Biochemist: What surface of the target does this binder cover?

Structural biologist: A mostly helical patch on a carrier domain-containing protein from the Terrabacteria group, possibly one domain of a larger chain. Serines and a valine form one part, and a tyrosine, a methionine and arginines form another. All the structures and binding outcomes here are predicted by computation, and none is measured.

Biochemist: The target sequence is: MDEDRQEVWDALTTRAGQLFGKDPSEFSEDTRFEDLGIKSVQVSQITTYIEDELDVEVPYMKFRRCATFGEATDFVCDLLDE

The starting design, a 78-residue minibinder, is: PSIKERLRIEAEELLELFRQVVKDGTEFSEEAEEAIEDLEDILEYLKKASDEEAKAADIVIQHYRTFYELEILPKKLQ

Predicted structure:
Amino acid sequence: MDEDRQEVWDALTTRAGQLFGKDPSEFSEDTRFEDLGIKSVQVSQITTYIEDELDVEVPYMKFRRCATFGEATDFVCDLLDE
Amino acid sequence: PSIKERLRIEAEELLELFRQVVKDGTEFSEEAEEAIEDLEDILEYLKKASDEEAKAADIVIQHYRTFYELEILPKKLQ
Repeated sequence: MDEDRQEVWDALTTRAGQLFGKDPSEFSEDTRFEDLGIKSVQVSQITTYIEDELDVEVPYMKFRRCATFGEATDFVCDLLDE
Repeated sequence: PSIKERLRIEAEELLELFRQVVKDGTEFSEEAEEAIEDLEDILEYLKKASDEEAKAADIVIQHYRTFYELEILPKKLQ
């Protein structure tokens, strides 16, 4: 995992851990947001955290389309490359 | 004390607008159904949220207001 991808992963899993009461190590690339019972407000709490940590704009609706943590990480990595 | 009430009113208004989009059966029906689910969840969230917690819903509500006004409304007015 390259450094940019690791930064995105760390931000995502840290915030998700805060929201769902889990250690970041409990999440994997295949973890589904649906299986956590994520709601729209929690999605916005994640995208805002990532935006603040990485100084990037994360469109709520496109992030929402990602089904797994791996997909979300890849999406944000693509935003950082723009 | 009114941020939670303002968000509730906005979410209820958007719900009515998106429900009409679904009933009209236009090209945005799938997006409208998703919006309806999210806005219903937001209304439940707001029932139990403090005013500070309610601010987290604002981002989602603003996305749906913007989507309706920029994508759906112009085509409805054609």

How do they meet?

Structural biologist: From binder helix 2, Glu34 and Asp38 form salt bridges with target Arg64, while Tyr45 rests on target Val41. From binder helix 3, Ala56, Ile59, Val60, His63 and Tyr64 cover the target's Ser40, Ser44, Gln45, Tyr60 and Met61.

Biochemist: The first step is I59V. What happens?

Structural biologist: Binder Ile59, in helix 3, lies against target Ser44. With valine, the design is predicted to bind more tightly, so the mutation is kept. Val59 still touches that serine, and binder Ile42 now reaches target Val41. Trimming one carbon may let the helices settle more comfortably.

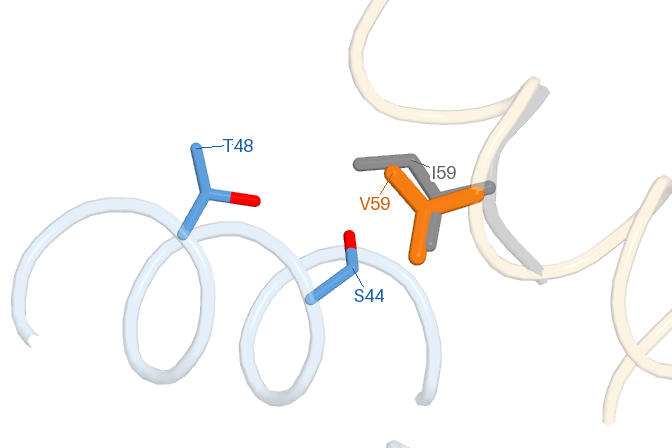
I59V is shown near target Ser44 and Thr48, with the old side chain gray, the new one orange and target residues blue. Here and below, any dashes link polar atoms that lie close in one sampled model; a bond that most other predictions lack is treated as absent in the text.

Biochemist: What about V60T, next door?

Structural biologist: Binder Val60 sits against target Ser40 and Tyr60. The variant is expected to be a weaker binder than the best design so far, and valine stays. Thr60 keeps the tyrosine contact and hydrogen-bonds to target Ser44, but the backbone of binder Ala56 loses its bond to that serine. Since threonine and valine have similar shapes, the added polarity is the likely problem.

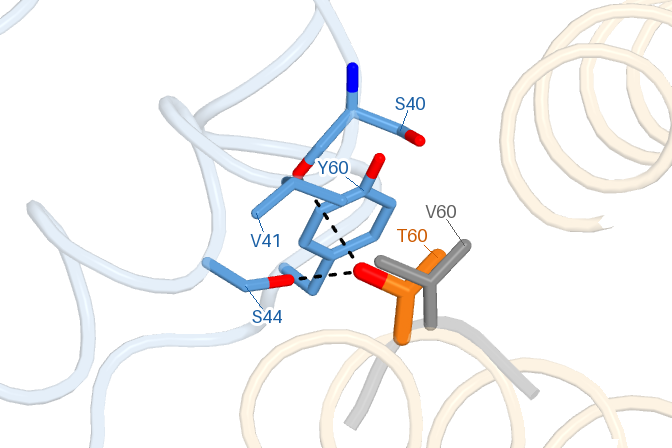
V60T is shown with target Ser40, Val41, Ser44 and Tyr60.

Biochemist: And H63S, a turn further along helix 3?

Structural biologist: Binder His63 touches target Tyr60 and Met61 at this stage. Serine is predicted to boost binding greatly and is carried forward. Ser63 still meets target Tyr60, now joined by binder Tyr64. Binder Glu31 gains a salt bridge to target Arg65, and binder Asp41 a hydrogen bond to the backbone of target Ser40. Removing the rigid ring may allow both helices to seat better.

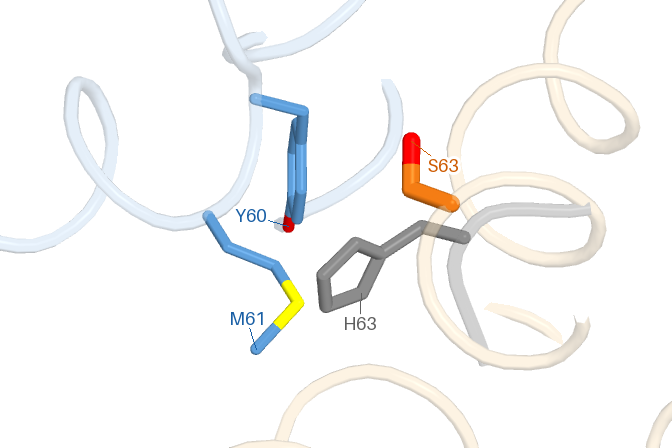
H63S is shown beside target Tyr60 and Met61.

Biochemist: How does the design fare with E34G and Y64F together?

Structural biologist: Binder Glu34, in helix 2, forms salt bridges with target Arg64 and Arg65, and binder Tyr64, in helix 3, covers target Tyr60 and Met61. This variant is predicted to bind far more weakly and is dropped. Phe64 retains both contacts, whereas Gly34 has no stable partner. Lost charge pairing and glycine's tendency to loosen helices are plausible causes, though this step cannot separate the two mutations.

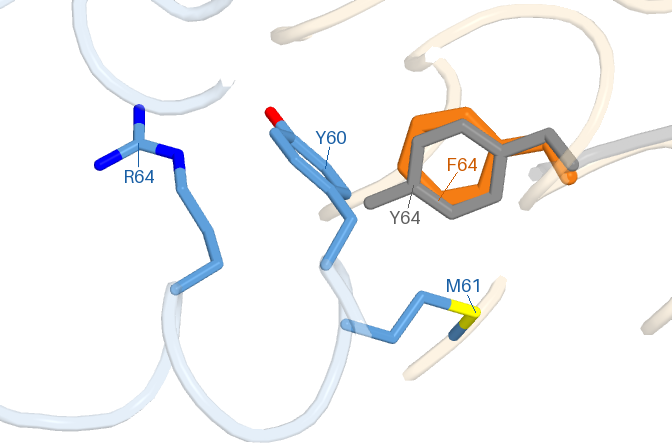
Y64F is shown with target Tyr60, Met61 and Arg64.

Biochemist: What does V60R with S63L do?

Structural biologist: Binder Val60 and Ser63 both touch target Tyr60, and the valine also meets target Ser40. The result is expected to be a much weaker binder, so neither mutation stays. The prediction finds no reliable placement for it, leaving no contacts to interpret. A long, charged arginine may not fit the valine's space, but leucine could contribute too.

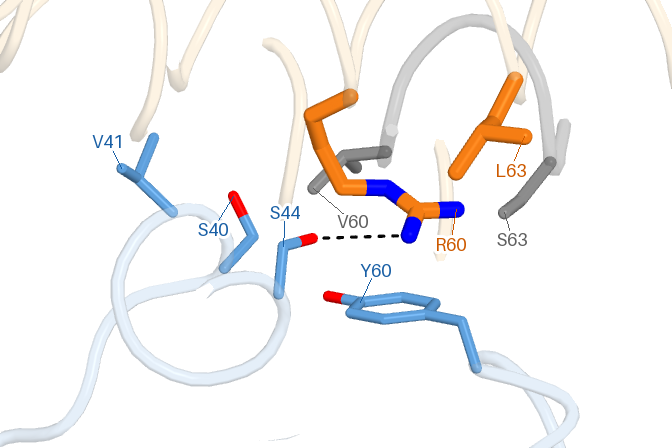
V60R and S63L are shown with target Ser40, Val41, Ser44 and Tyr60.

Biochemist: And E37Q, in helix 2?

Structural biologist: Binder Glu37 makes a salt bridge with target Arg64. Glutamine is predicted to diminish binding and is set aside. Gln37 has no lasting contact, and binder Glu34 also loses its hold on that arginine. Because the side chain's size hardly changes, the negative charge probably matters, perhaps by positioning the arginine for neighbouring acids.

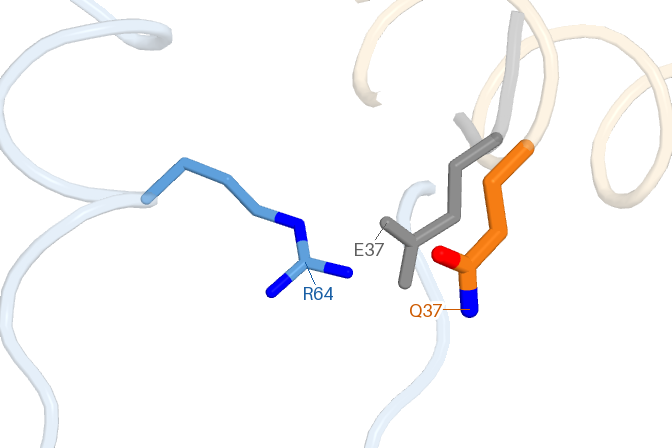
E37Q is shown beside target Arg64.

Biochemist: What happens with E13T?

Structural biologist: Binder Glu13 lies in helix 1 and makes no consistent contact with the target. Predicted binding is essentially unchanged, and the best design so far stands. Thr13 makes no such contact either, which probably explains the indifference.

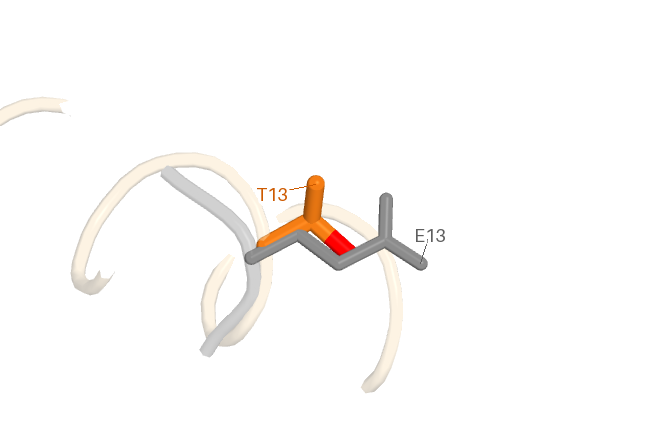
E13T is shown with no target residue close enough to draw.

Biochemist: How about D38N?

Structural biologist: Binder Asp38, in helix 2, nestles against target Ser40 with a backbone hydrogen bond, hydrogen-bonds to target Tyr60 and forms a salt bridge with target Arg64. The asparagine version is predicted to bind much more weakly and is discarded. Asn38 still touches and bonds to the serine but loses the other two partners, and binder Glu31 loses its bridge to target Arg65. A neutral amide apparently cannot replace a carboxylate that both accepts hydrogen bonds and pairs with a positive charge.

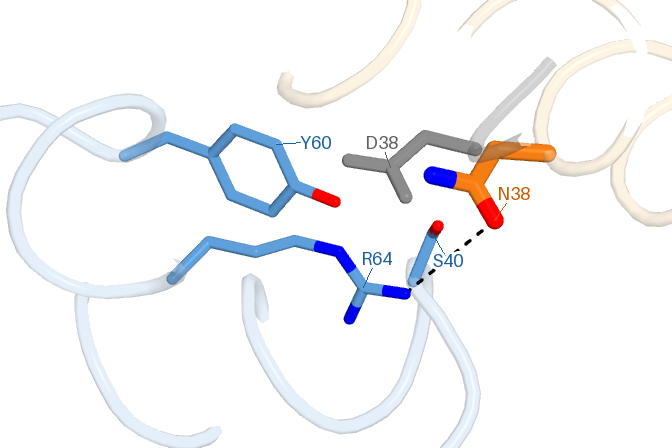
D38N is shown with target Ser40, Tyr60 and Arg64.

Biochemist: What comes of E34D?

Structural biologist: Binder Glu34 lies against target Arg64 and Arg65 and pairs with both charges. Aspartate is expected to bind about equally well, so glutamate remains. Asp34 preserves both salt bridges, although the one from binder Glu31 to target Arg65 disappears. This position seems to accept either length of acid.

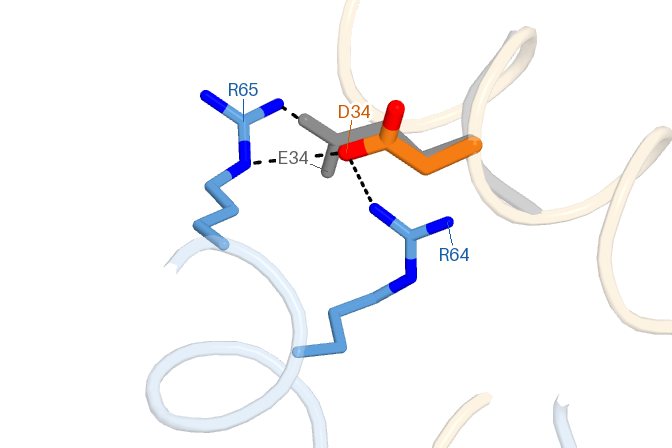
E34D is shown with target Arg64 and Arg65.

Biochemist: And Y64D, back in helix 3?

Structural biologist: Binder Tyr64 leans on target Tyr60 and Met61. The mutation is predicted to diminish binding sharply and is not kept. Asp64 only grazes those residues, and binder Ile42 loses target Val41. Even with target Arg64 nearby, this spot appears to need a broad, largely nonpolar surface, which a short acid cannot supply.

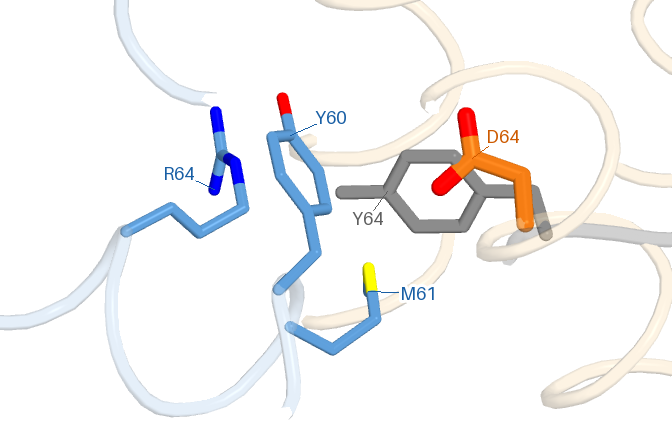
Y64D is shown with target Tyr60, Met61 and Arg64.

Biochemist: What about the step combining E52K and D58T?

Structural biologist: Binder Glu52 and Asp58 are in helix 3, and neither has a regular partner on the target. The new design is expected to be a stronger binder and becomes the best design so far. Lys52 and Thr58 also lack such partners, and binder Ala56 loses its backbone hydrogen bond to target Ser44, so the contacts do not explain the gain. Altered overall charge might play a part, but neither mutation can be credited alone.

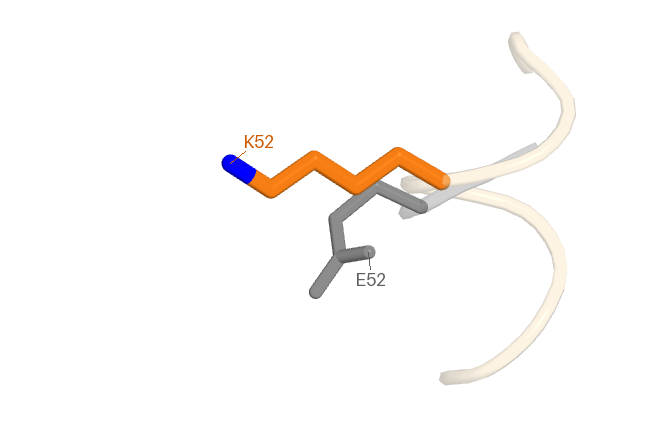
E52K is shown with no target residue near enough to include.

Biochemist: How does D38H turn out?

Structural biologist: Binder Asp38 still links target Ser40, Tyr60 and Arg64. With histidine, the design is predicted to bind far more weakly, so aspartate stays. His38 keeps the backbone bond to the serine and touches and hydrogen-bonds to the arginine, but the salt bridge and the tyrosine bond are gone. As with asparagine, hydrogen bonding seems a poor substitute for a compact negative charge.

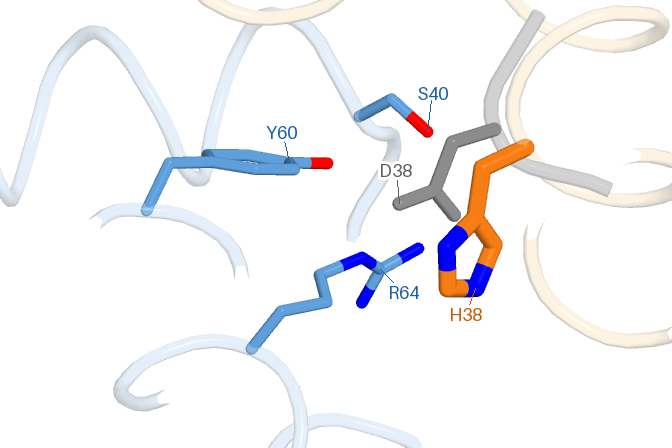
D38H is shown with target Ser40, Tyr60 and Arg64.

Biochemist: And D41E together with S63Q?

Structural biologist: Binder Asp41, in helix 2, touches Lys39 in a target loop and bonds to the backbone of target Ser40, while binder Ser63 meets target Tyr60. Predicted binding stays about level, and the pair is not adopted. Both new residues retain those contacts, and Glu41 adds a hydrogen bond to the same serine. Glutamine's apparent acceptability suggests that histidine's drawback at binder position 63 involves its ring more than size alone.

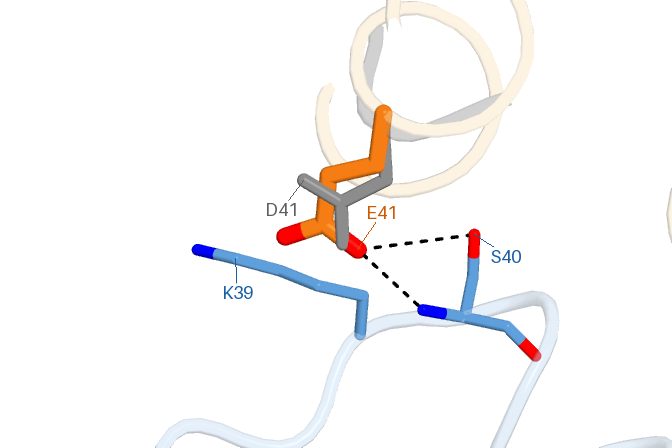
D41E is shown beside target Lys39 and Ser40.

Biochemist: What follows from I42H with A57Y?

Structural biologist: Binder Ile42, in helix 2, rests on target Val41, which binder Ala57 in helix 3 only brushes. This variant is expected to be a far weaker binder and is left behind. No dependable bound arrangement emerges. The rings might crowd the target valine or disturb the binder's own helix packing, and either mutation could be responsible.

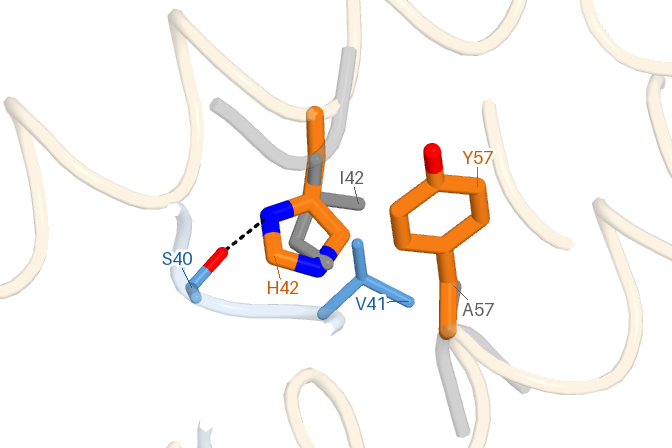
I42H and A57Y are shown with target Ser40 and Val41.

Biochemist: What does D41F do?

Structural biologist: Binder Asp41 contacts target Lys39 and the backbone of target Ser40. Phenylalanine is predicted to diminish binding, so it is not retained. Phe41 lies against target Lys39 and Val41 without the hydrogen bond. Binder Ile42 loses that valine, and binder Glu37 its salt bridge to target Arg64. The bulky ring may be displacing useful neighbours.

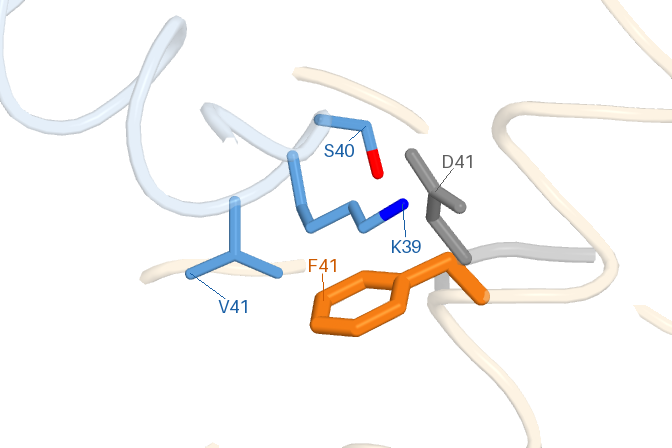
D41F is shown with target Lys39, Ser40 and Val41.

Biochemist: How about D38N combined with Y64W?

Structural biologist: Binder Asp38 engages target Ser40, Tyr60 and Arg64, and binder Tyr64 covers target Tyr60 and Met61. The combination is predicted to bind more weakly and is dropped. Asn38 holds the serine and tyrosine but lacks the salt bridge, while Trp64 lies on target Met61 and Arg64. The setback is milder than for D38N alone, so tryptophan might compensate partly, but the parent designs also differ.

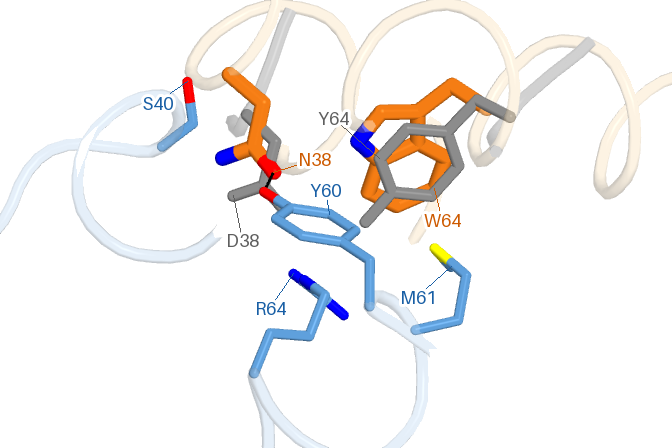
D38N and Y64W are shown with target Ser40, Tyr60, Met61 and Arg64.

Biochemist: And D41M?

Structural biologist: Binder Asp41 again starts against target Lys39, bonded to the backbone of target Ser40. Methionine is predicted to leave binding about the same, and aspartate remains. Met41 touches both residues without a hydrogen bond. That bond therefore looks replaceable, and phenylalanine's trouble more likely comes from its rigid bulk than from lost charge.

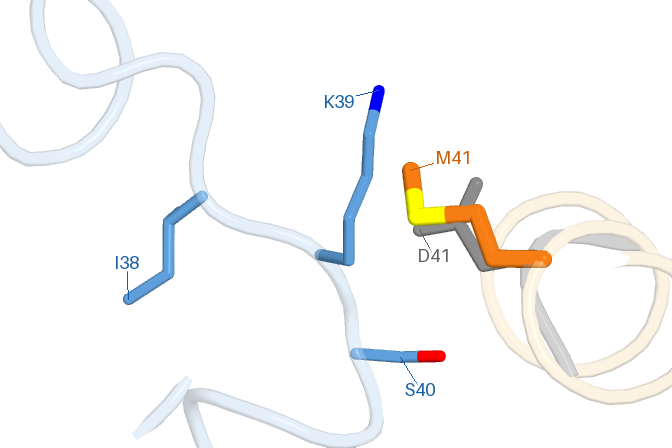
D41M is shown with target Ile38, Lys39 and Ser40.

Biochemist: What happens with V60A?

Structural biologist: Binder Val60 fits against target Ser40 and Tyr60. The alanine variant is expected to be a much weaker binder and is rejected. Ala60 reaches only the tyrosine, and binder Glu34 loses its salt bridge to target Arg64. Taken with threonine, this suggests the site needs both valine's volume and its nonpolar character.

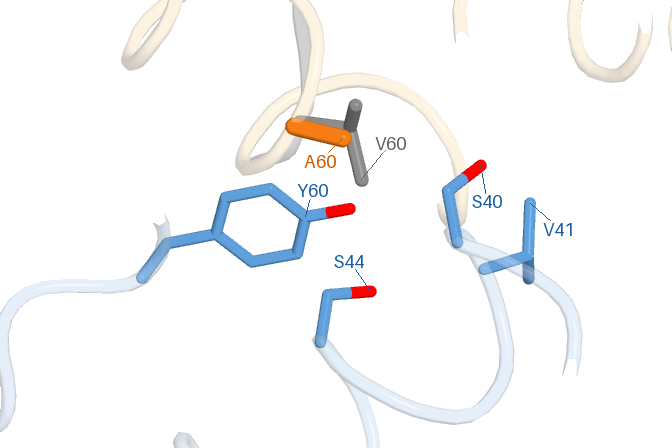
V60A is shown with target Ser40, Val41, Ser44 and Tyr60.

Biochemist: Which design is best overall?

Structural biologist: The one carrying I59V, H63S, E52K and D58T. It is predicted to bind far more tightly than the starting design, with a confidently modelled interface. Its sequence is: PSIKERLRIEAEELLELFRQVVKDGTEFSEEAEEAIEDLEDILEYLKKASDKEAKAATVVIQSYRTFYELEILPKKLQ

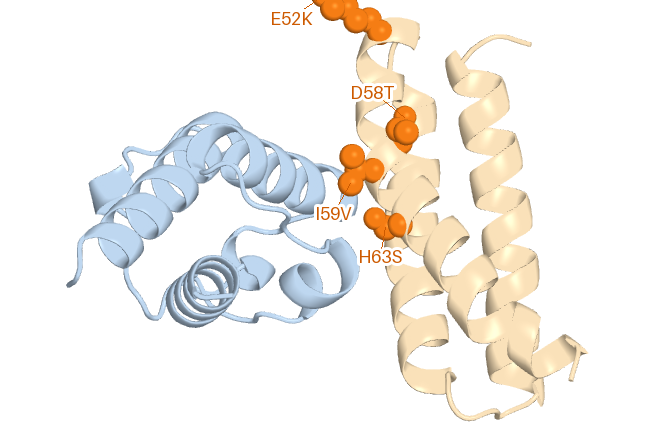
The whole final complex is shown with the target pale blue, the binder pale orange and the side chains that differ from the start as orange spheres.

Biochemist: So what does this target want from a binder?

Structural biologist: The predictions favor an acidic face on helix 2, opposite target Arg64 and Arg65. Binder Asp38 is central, joining target Ser40, Tyr60 and Arg64, with support from binder Glu37, either acid at position 34, and Glu31. Binder Ile42 and Tyr45 cover target Val41.

On binder helix 3, they favor valines at 59 and 60, against target Ser44, Ser40 and Tyr60. Binder position 63 suits serine, and perhaps glutamine, while position 64 suits an aromatic ring over target Tyr60 and Met61, with binder Phe67 also covering that methionine. Binder position 41 is more permissive, accepting an acid or a flexible methionine. Binder Lys52 and Thr58 are favored as a pair, for reasons the contacts leave open.

In the binder, the predictions argue against neutralizing 37 or 38, making 60 smaller or polar, and placing aspartate at 64, histidine at 63 or phenylalanine at 41. Glycine at 34, arginine at 60, leucine at 63 and rings at 42 and 57 also deserve caution, although the evidence against them comes only from paired mutations.